# Designing a minibinder for a TumE family protein

The target is a TumE family toxin-antitoxin protein from Gammaproteobacteria.

Target sequence: MNPDQGMENLLEMNGWIIQQERGYWVRLEAWRVEPSEHIPHGIRYNLTLHDHHNQRLMGFDNAHVPKAGRKRGYKGRIVEYDHQHTDMNCKGEPYCFESPAQLIEDFWTAVDDCLKKHGVIG

Starting binder sequence: RRKEYIEKLREKAEDNFNAAKTFQKLISNGRFKDEEEAEEYRRFQRLFMRLYVKVFKELERLEEEDN

The two are predicted to dock like this:
Amino acid sequence: MNPDQGMENLLEMNGWIIQQERGYWVRLEAWRVEPSEHIPHGIRYNLTLHDHHNQRLMGFDNAHVPKAGRKRGYKGRIVEYDHQHTDMNCKGEPYCFESPAQLIEDFWTAVDDCLKKHGVIG
Amino acid sequence: RRKEYIEKLREKAEDNFNAAKTFQKLISNGRFKDEEEAEEYRRFQRLFMRLYVKVFKELERLEEEDN
Repeated sequence: MNPDQGMENLLEMNGWIIQQERGYWVRLEAWRVEPSEHIPHGIRYNLTLHDHHNQRLMGFDNAHVPKAGRKRGYKGRIVEYDHQHTDMNCKGEPYCFESPAQLIEDFWTAVDDCLKKHGVIG
Repeated sequence: RRKEYIEKLREKAEDNFNAAKTFQKLISNGRFKDEEEAEEYRRFQRLFMRLYVKVFKELERLEEEDN
């Protein structure tokens, strides 16, 4: 089987630009990597929303693990699982990757919320 | 029949995804008659992406509950 149909679909979205209203736009990047402690699901991704001035408004990604960002691991809460997950939501908070379809659904929800907040959609 | 319904959802998800991919290619090529057509293609791409996710999430839910 089953190569994961959702996984293959996500990988095919690599490089897609999806225009939104009023010149806002989404970029999807996703590619397969060797599964590891950081990326147990084997997918690197960078999903972003930009405004009409091409400024990044938010994103979900695991492609950038800032070395300084590891400070969260020191605050007395040793969460090995969180340290191994580099996925982050639009607020820079840890994101629990469950499946490709869940990732896309969560991202589109965050996009819609952001667009509503900026008055771009109702 | 549940098994047949799941297979229909799988086909529907793939059909919606392929439609989104088709519009992605049309939009990337930039060959629009006018701005109205361009916006129509963008709306269709967004629609098929939403339909794809909705159908595929339902498929995942049913497969987790498969008893």

All structures and binding outcomes here come from computer predictions, not measurements.

## 1. p.Phe17Met and p.Lys57Glu

On the binder's first helix, Phe17 lies against the target's Asn9, Glu12, Met13 and Trp16; on the second, Lys57 touches the target's Ala101, Gln102 and Glu105. What happens with a flexible chain at 17 and a reversed charge at 57?

Predicted affinity is about the same, so the starting design remains the baseline. Met17 keeps the target's Asn9 and Met13, while Glu57 hydrogen-bonds to its Thr109, perhaps offsetting repulsion from its Glu105.

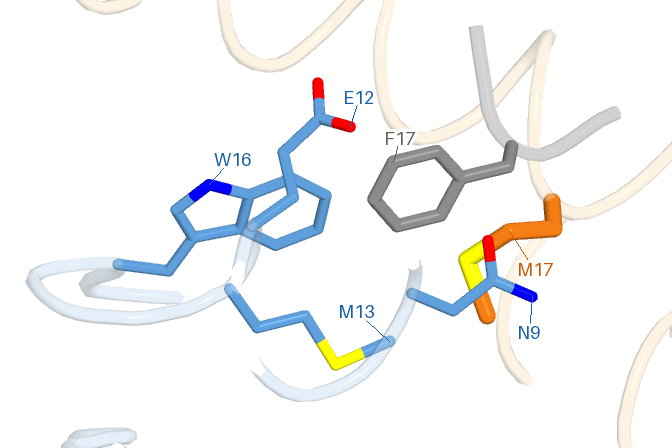
Close-up of p.Phe17Met beside the target's Asn9, Glu12, Met13 and Trp16, with the old side chain gray, the new one orange and target residues blue. Throughout, dashed lines are the polar contacts of just the one model drawn; the discussion ignores those that don't recur across predictions.

## 2. p.Tyr52Ala

The binder's Tyr52, on the second helix, hydrogen-bonds to the target's Asn9 and rests against its Met13. Can a methyl group stand in?

The predicted loss is large, and the baseline stays. Ala52 makes no lasting target contact, and the binder's Phe56 loses contacts too. The ring probably fills space that alanine leaves empty.

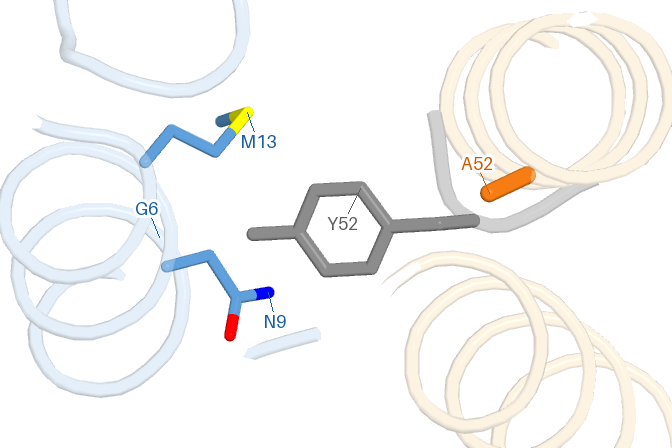
Close-up of p.Tyr52Ala with the target's Gly6, Asn9 and Met13.

## 3. p.Gln24Asn

The binder's Gln24, on the first helix, leans on the target's Trp16. Does shortening it by one carbon matter?

Predicted affinity is higher, and this design becomes the baseline. Asn24 touches the same tryptophan, so the contacts do not explain the gain.

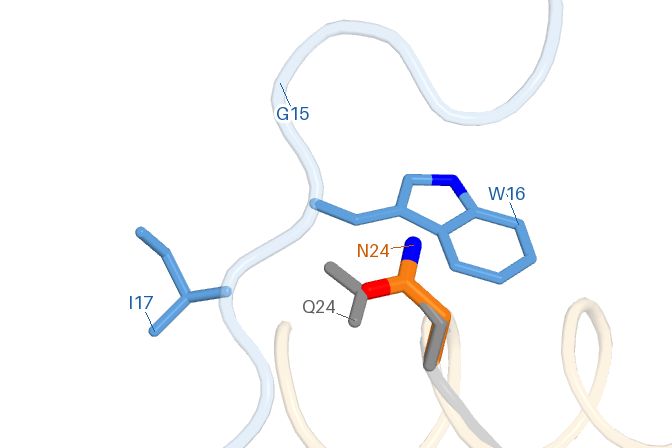
Close-up of p.Gln24Asn with the target's Gly15, Trp16 and Ile17.

## 4. p.Glu14Val and p.Lys21Phe

On the binder's first helix, Glu14 hydrogen-bonds to the target's Gln5, while Lys21 forms a salt bridge with the target's Glu12 and touches its Trp16. How do hydrophobic replacements fare?

The pair underperforms in silico and is dropped. Val14 has no stable target contact, and Phe21 retains only the tryptophan. Either lost polar interaction could be responsible.

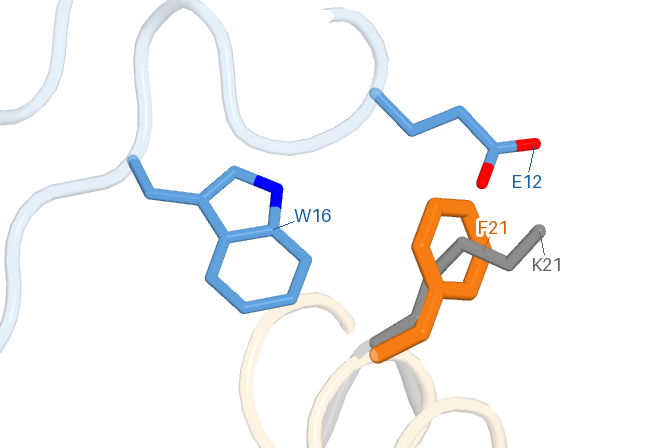
Close-up of p.Lys21Phe with the target's Glu12 and Trp16.

## 5. p.Lys21Asn and p.Lys57Ile

The binder's Lys21 pairs with the target's Glu12, and its Lys57 hydrogen-bonds to the target's Gln102. Are these positive charges needed?

The predicted effect is neutral, leaving the baseline in place. Asn21 hydrogen-bonds to the target's Glu12 and still touches its Trp16, while Ile57 rests on its Ala101 and Gln102. A neutral polar group may be enough at 21.

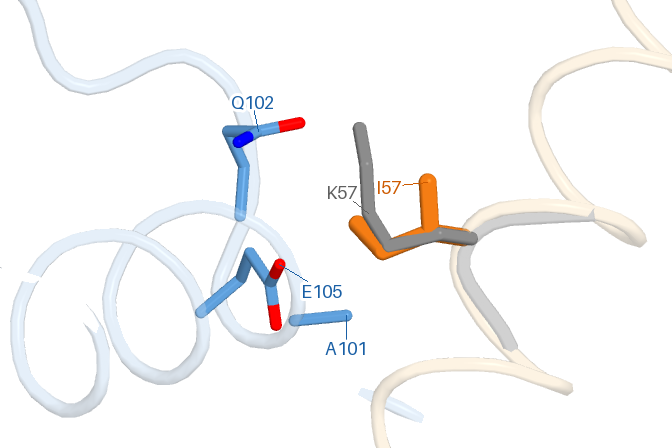
Close-up of p.Lys57Ile with the target's Ala101, Gln102 and Glu105.

## 6. p.Phe17Val and p.Phe56Tyr

The binder's Phe17 spans the target's Asn9, Glu12, Met13 and Trp16, and its second-helix Phe56 meets the target's Gln5, Gly6 and Ala101. What follows from shrinking one and giving the other a hydroxyl?

The modelled interaction gets much weaker, and neither mutation is kept. Tyr56 adds hydrogen bonds to the backbone of the target's Asn2 and Gly6, but Val17 reaches only its Asn9. Unlike methionine, valine may be too short to cover the target's Met13, though the tyrosine could also be at fault.

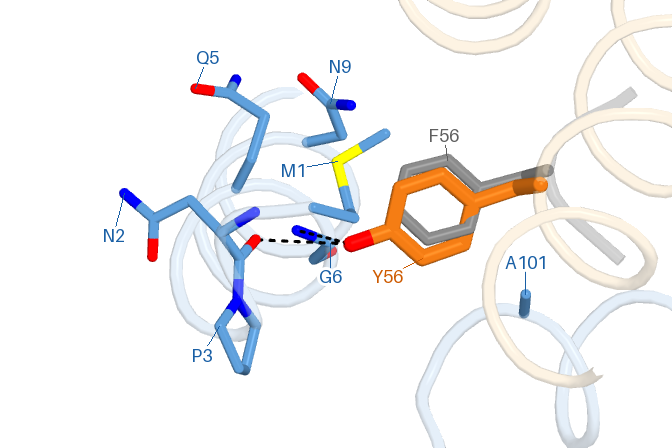
Close-up of p.Phe56Tyr with target residues including Met1, Asn2, Gly6 and Ala101.

## 7. p.Asn29Ala

The binder's Asn29, late in the first helix, has no consistent target contact. Does helix-friendly alanine make a difference?

There is no appreciable predicted gain or loss, and the baseline stands. Ala29 is also clear of the target, which probably explains why.

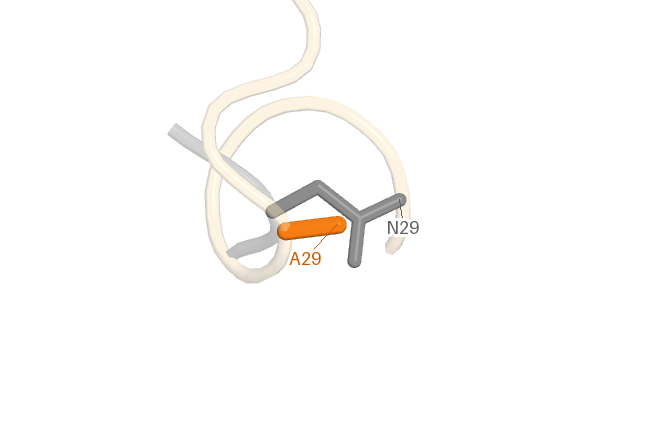
Close-up of p.Asn29Ala, with no target residue near enough to draw.

## 8. p.Lys21Arg and p.Phe56Leu

The binder's Lys21 touches the target's Glu12 and Trp16, and its Phe56 lies by the target's Gln5, Gly6 and Ala101. What do a broader cation and a smaller hydrophobic group do?

Together they outperform the baseline in silico and replace it. Arg21 lies against the same two residues, while Leu56 contacts the target's Ala101, Ile104 and Glu105. The binder's Tyr52 now also reaches that isoleucine, and its Arg50 hydrogen-bonds to the target's Gln20. A better fit against the target helix is plausible, but neither mutation can be credited alone.

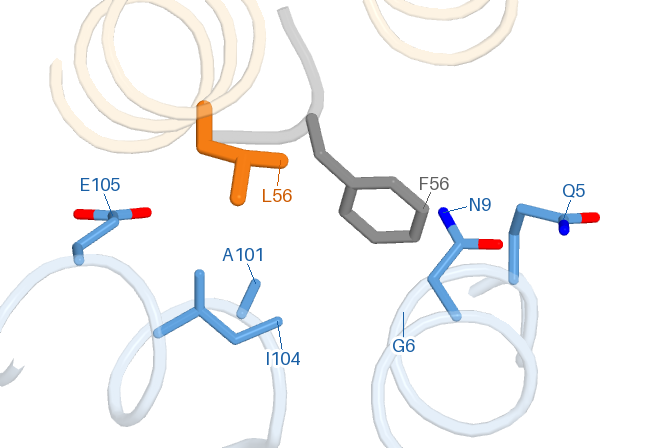
Close-up of p.Phe56Leu with target residues including Gln5, Ala101, Ile104 and Glu105.

## 9. p.Arg46Phe and p.Arg50Ala

On the binder's second helix, Arg46 hydrogen-bonds to the target's Gln19 backbone and forms a salt bridge with its Glu21; Arg50 engages the target's Gln20 and Asp112. Can nonpolar residues take over?

Predicted affinity is lower, so both arginines stay. Phe46 rests on the target's Ile18 and Gln20, and Ala50 loses touch. Giving up the hydrogen bonds and salt bridges on this acidic patch is the likely cost.

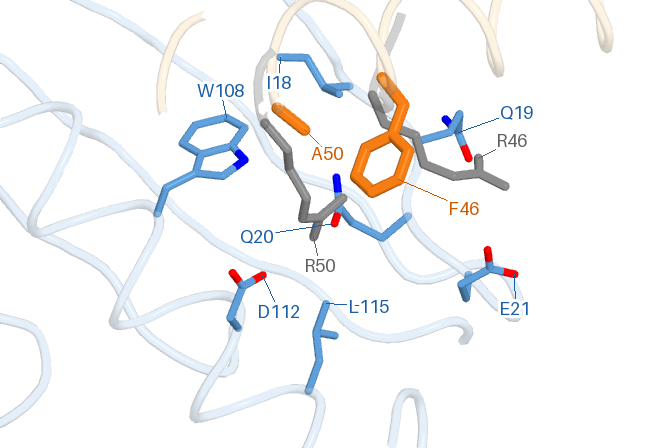
Close-up of p.Arg46Phe and p.Arg50Ala with target residues including Ile18, Gln20, Glu21 and Asp112.

## 10. p.Tyr52Phe and p.Lys57Arg

The binder's Tyr52 hydrogen-bonds to the target's Asn9 and touches its Ile104, while Lys57 now meets the target's Glu105 and Thr109. What comes of removing the hydroxyl and enlarging the cation?

The modelled interaction holds level, and so the baseline is unchanged. Phe52 loses the hydrogen bond but touches both partners, and Arg57 repeats lysine's contacts. Given the alanine result, the ring at 52 seems to matter more than its hydroxyl.

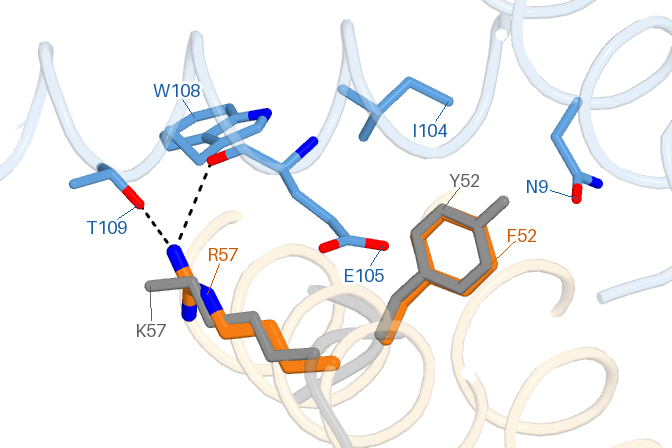
Close-up of p.Tyr52Phe and p.Lys57Arg with target residues including Asn9, Ile104, Glu105 and Thr109.

## 11. p.Gln45His

The binder's Gln45, on the second helix, rests on the target's Ile18. How does a ring fare here?

The predicted effect is negative, and the mutation is set aside. His45 adds contact with the target's Trp108, but the binder shifts, pulling its Asn24 off the target's Trp16 and its Arg42 off the target's Gln19. The rigid ring may not fit the earlier arrangement.

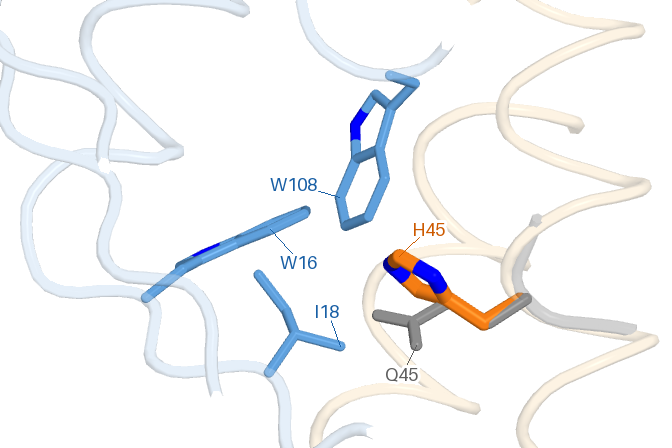
Close-up of p.Gln45His with the target's Trp16, Ile18 and Trp108, the old binder overlaid on the new pose.

## 12. p.Lys57Arg and p.Glu60Met

The binder's Lys57 meets the target's Glu105 and Thr109. A helical turn later, Glu60 hydrogen-bonds to the target's Gln102 but sits near its like-charged Glu105. What if arginine goes in and that acid comes out?

Predicted affinity hardly moves, and the baseline is retained. Arg57 forms a salt bridge with the target's Glu105, and Met60 touches its Ala101, Gln102 and Glu105. The lost hydrogen bond may cancel any electrostatic benefit.

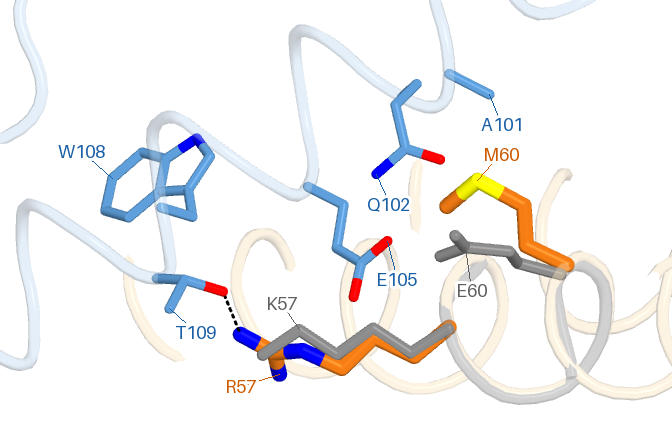
Close-up of p.Lys57Arg and p.Glu60Met with target residues including Ala101, Gln102, Glu105 and Thr109.

## 13. p.Lys57Arg

The binder's Lys57 touches the target's Glu105 and hydrogen-bonds to its Thr109. What does arginine do alone?

It performs about as well as the baseline in silico and is not adopted. Arg57 makes the same contacts, suggesting the two cations are interchangeable here.

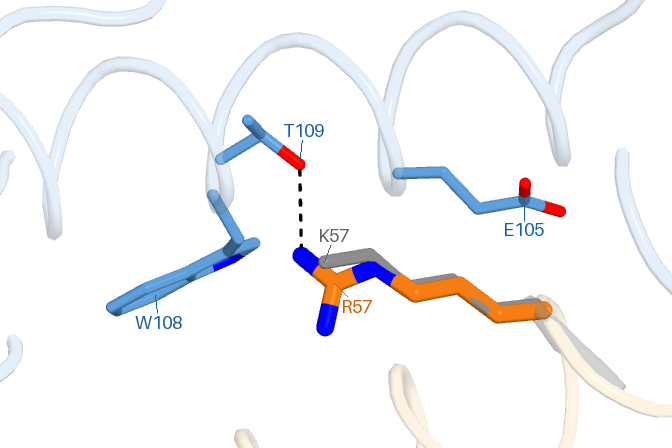
Close-up of p.Lys57Arg with the target's Glu105, Trp108 and Thr109.

## 14. p.Arg42Ser and p.Arg46Leu

The binder's second-helix Arg42 touches the target's Gln19, while Arg46 engages its Gln19, Gln20 and Glu21. Will smaller, uncharged residues serve?

The result is a large predicted loss, so the baseline stays. Ser42 keeps its partner, but Leu46 contacts the target's Ile18 and Trp108 instead, and the binder's Arg50 loses its hydrogen bond to the target's Gln20. Both trials removing Arg46 implicate its polar contacts, though neither isolates it.

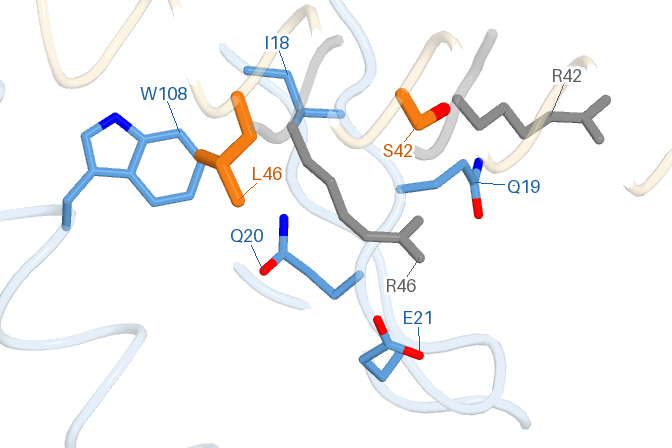
Close-up of p.Arg42Ser and p.Arg46Leu with target residues including Ile18, Gln19, Glu21 and Trp108.

## 15. p.Asp34Ser

The binder's Asp34 sits in the loop between its helices, without lasting target contact. Does its charge count?

The predicted effect is negligible, and the baseline carries on. Ser34 also stays away from the target, probably too far to matter.

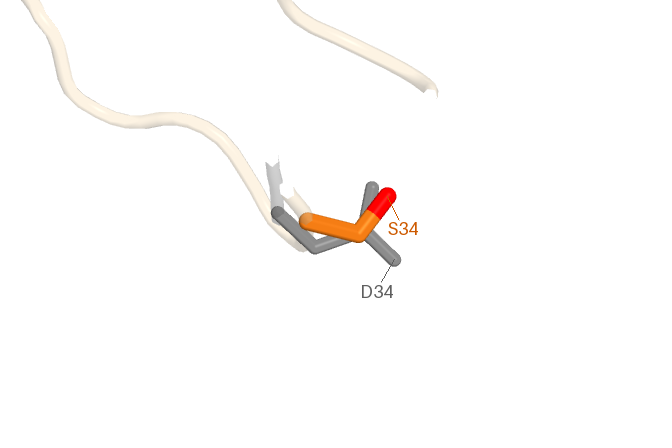
Close-up of p.Asp34Ser, with no target residue within drawing range.

## 16. p.Arg21Lys and p.Asn24His

The binder's Arg21 and Asn24 both touch the target's Trp16, and the arginine also meets its Glu12. How do lysine and histidine compare?

Predicted affinity is similar, so neither is kept. Lys21 preserves both contacts, and His24 adds a hydrogen bond to the tryptophan. This hints that the earlier predicted gain need not depend on arginine at 21.

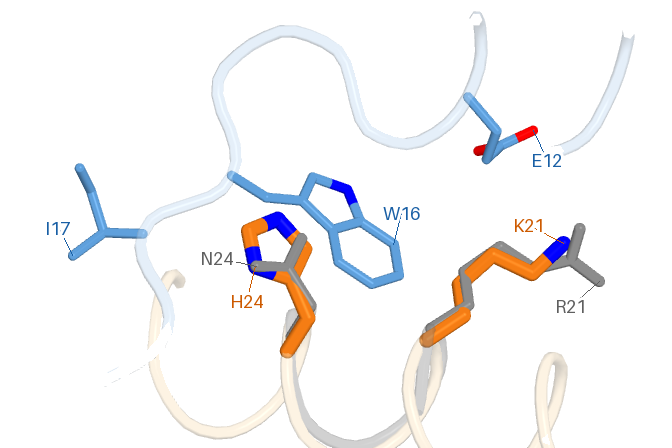
Close-up of p.Arg21Lys and p.Asn24His with the target's Glu12, Trp16 and Ile17.

## What the target wants

The best design comes from trial 8 and carries p.Lys21Arg, p.Gln24Asn and p.Phe56Leu. Its predicted affinity is much higher than the starting design's, and its interface is modelled with confidence.

Final binder sequence: RRKEYIEKLREKAEDNFNAARTFNKLISNGRFKDEEEAEEYRRFQRLFMRLYVKVLKELERLEEEDN

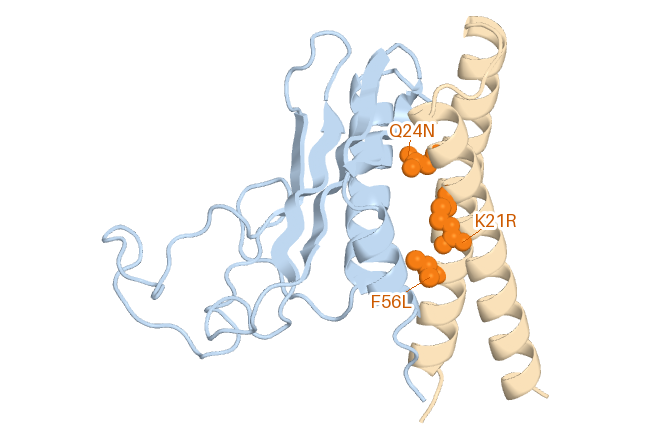
The final complex, with the target pale blue, the binder pale orange and the changed side chains as orange spheres.

The predictions favor hydrophobic cover for the target's Met13, Trp16, Ile18, Ile104 and Trp108. The binder supplies it with phenylalanine or perhaps methionine at 17, an aromatic ring at 52, leucine at 56, and the untested Met49 and Val53.

Around this core, they favor arginines at binder positions 46 and 50, facing the target's Glu21 and Asp112, a polar or positive residue at 21 beside its Glu12, and asparagine over glutamine at 24. Binder positions 29, 34, 57 and 60 appear tolerant.

They disfavor alanine at binder position 52, histidine at 45, valine at 17 combined with tyrosine at 56, and paired changes that strip the polar contacts from 14 and 21 or from the arginine patch.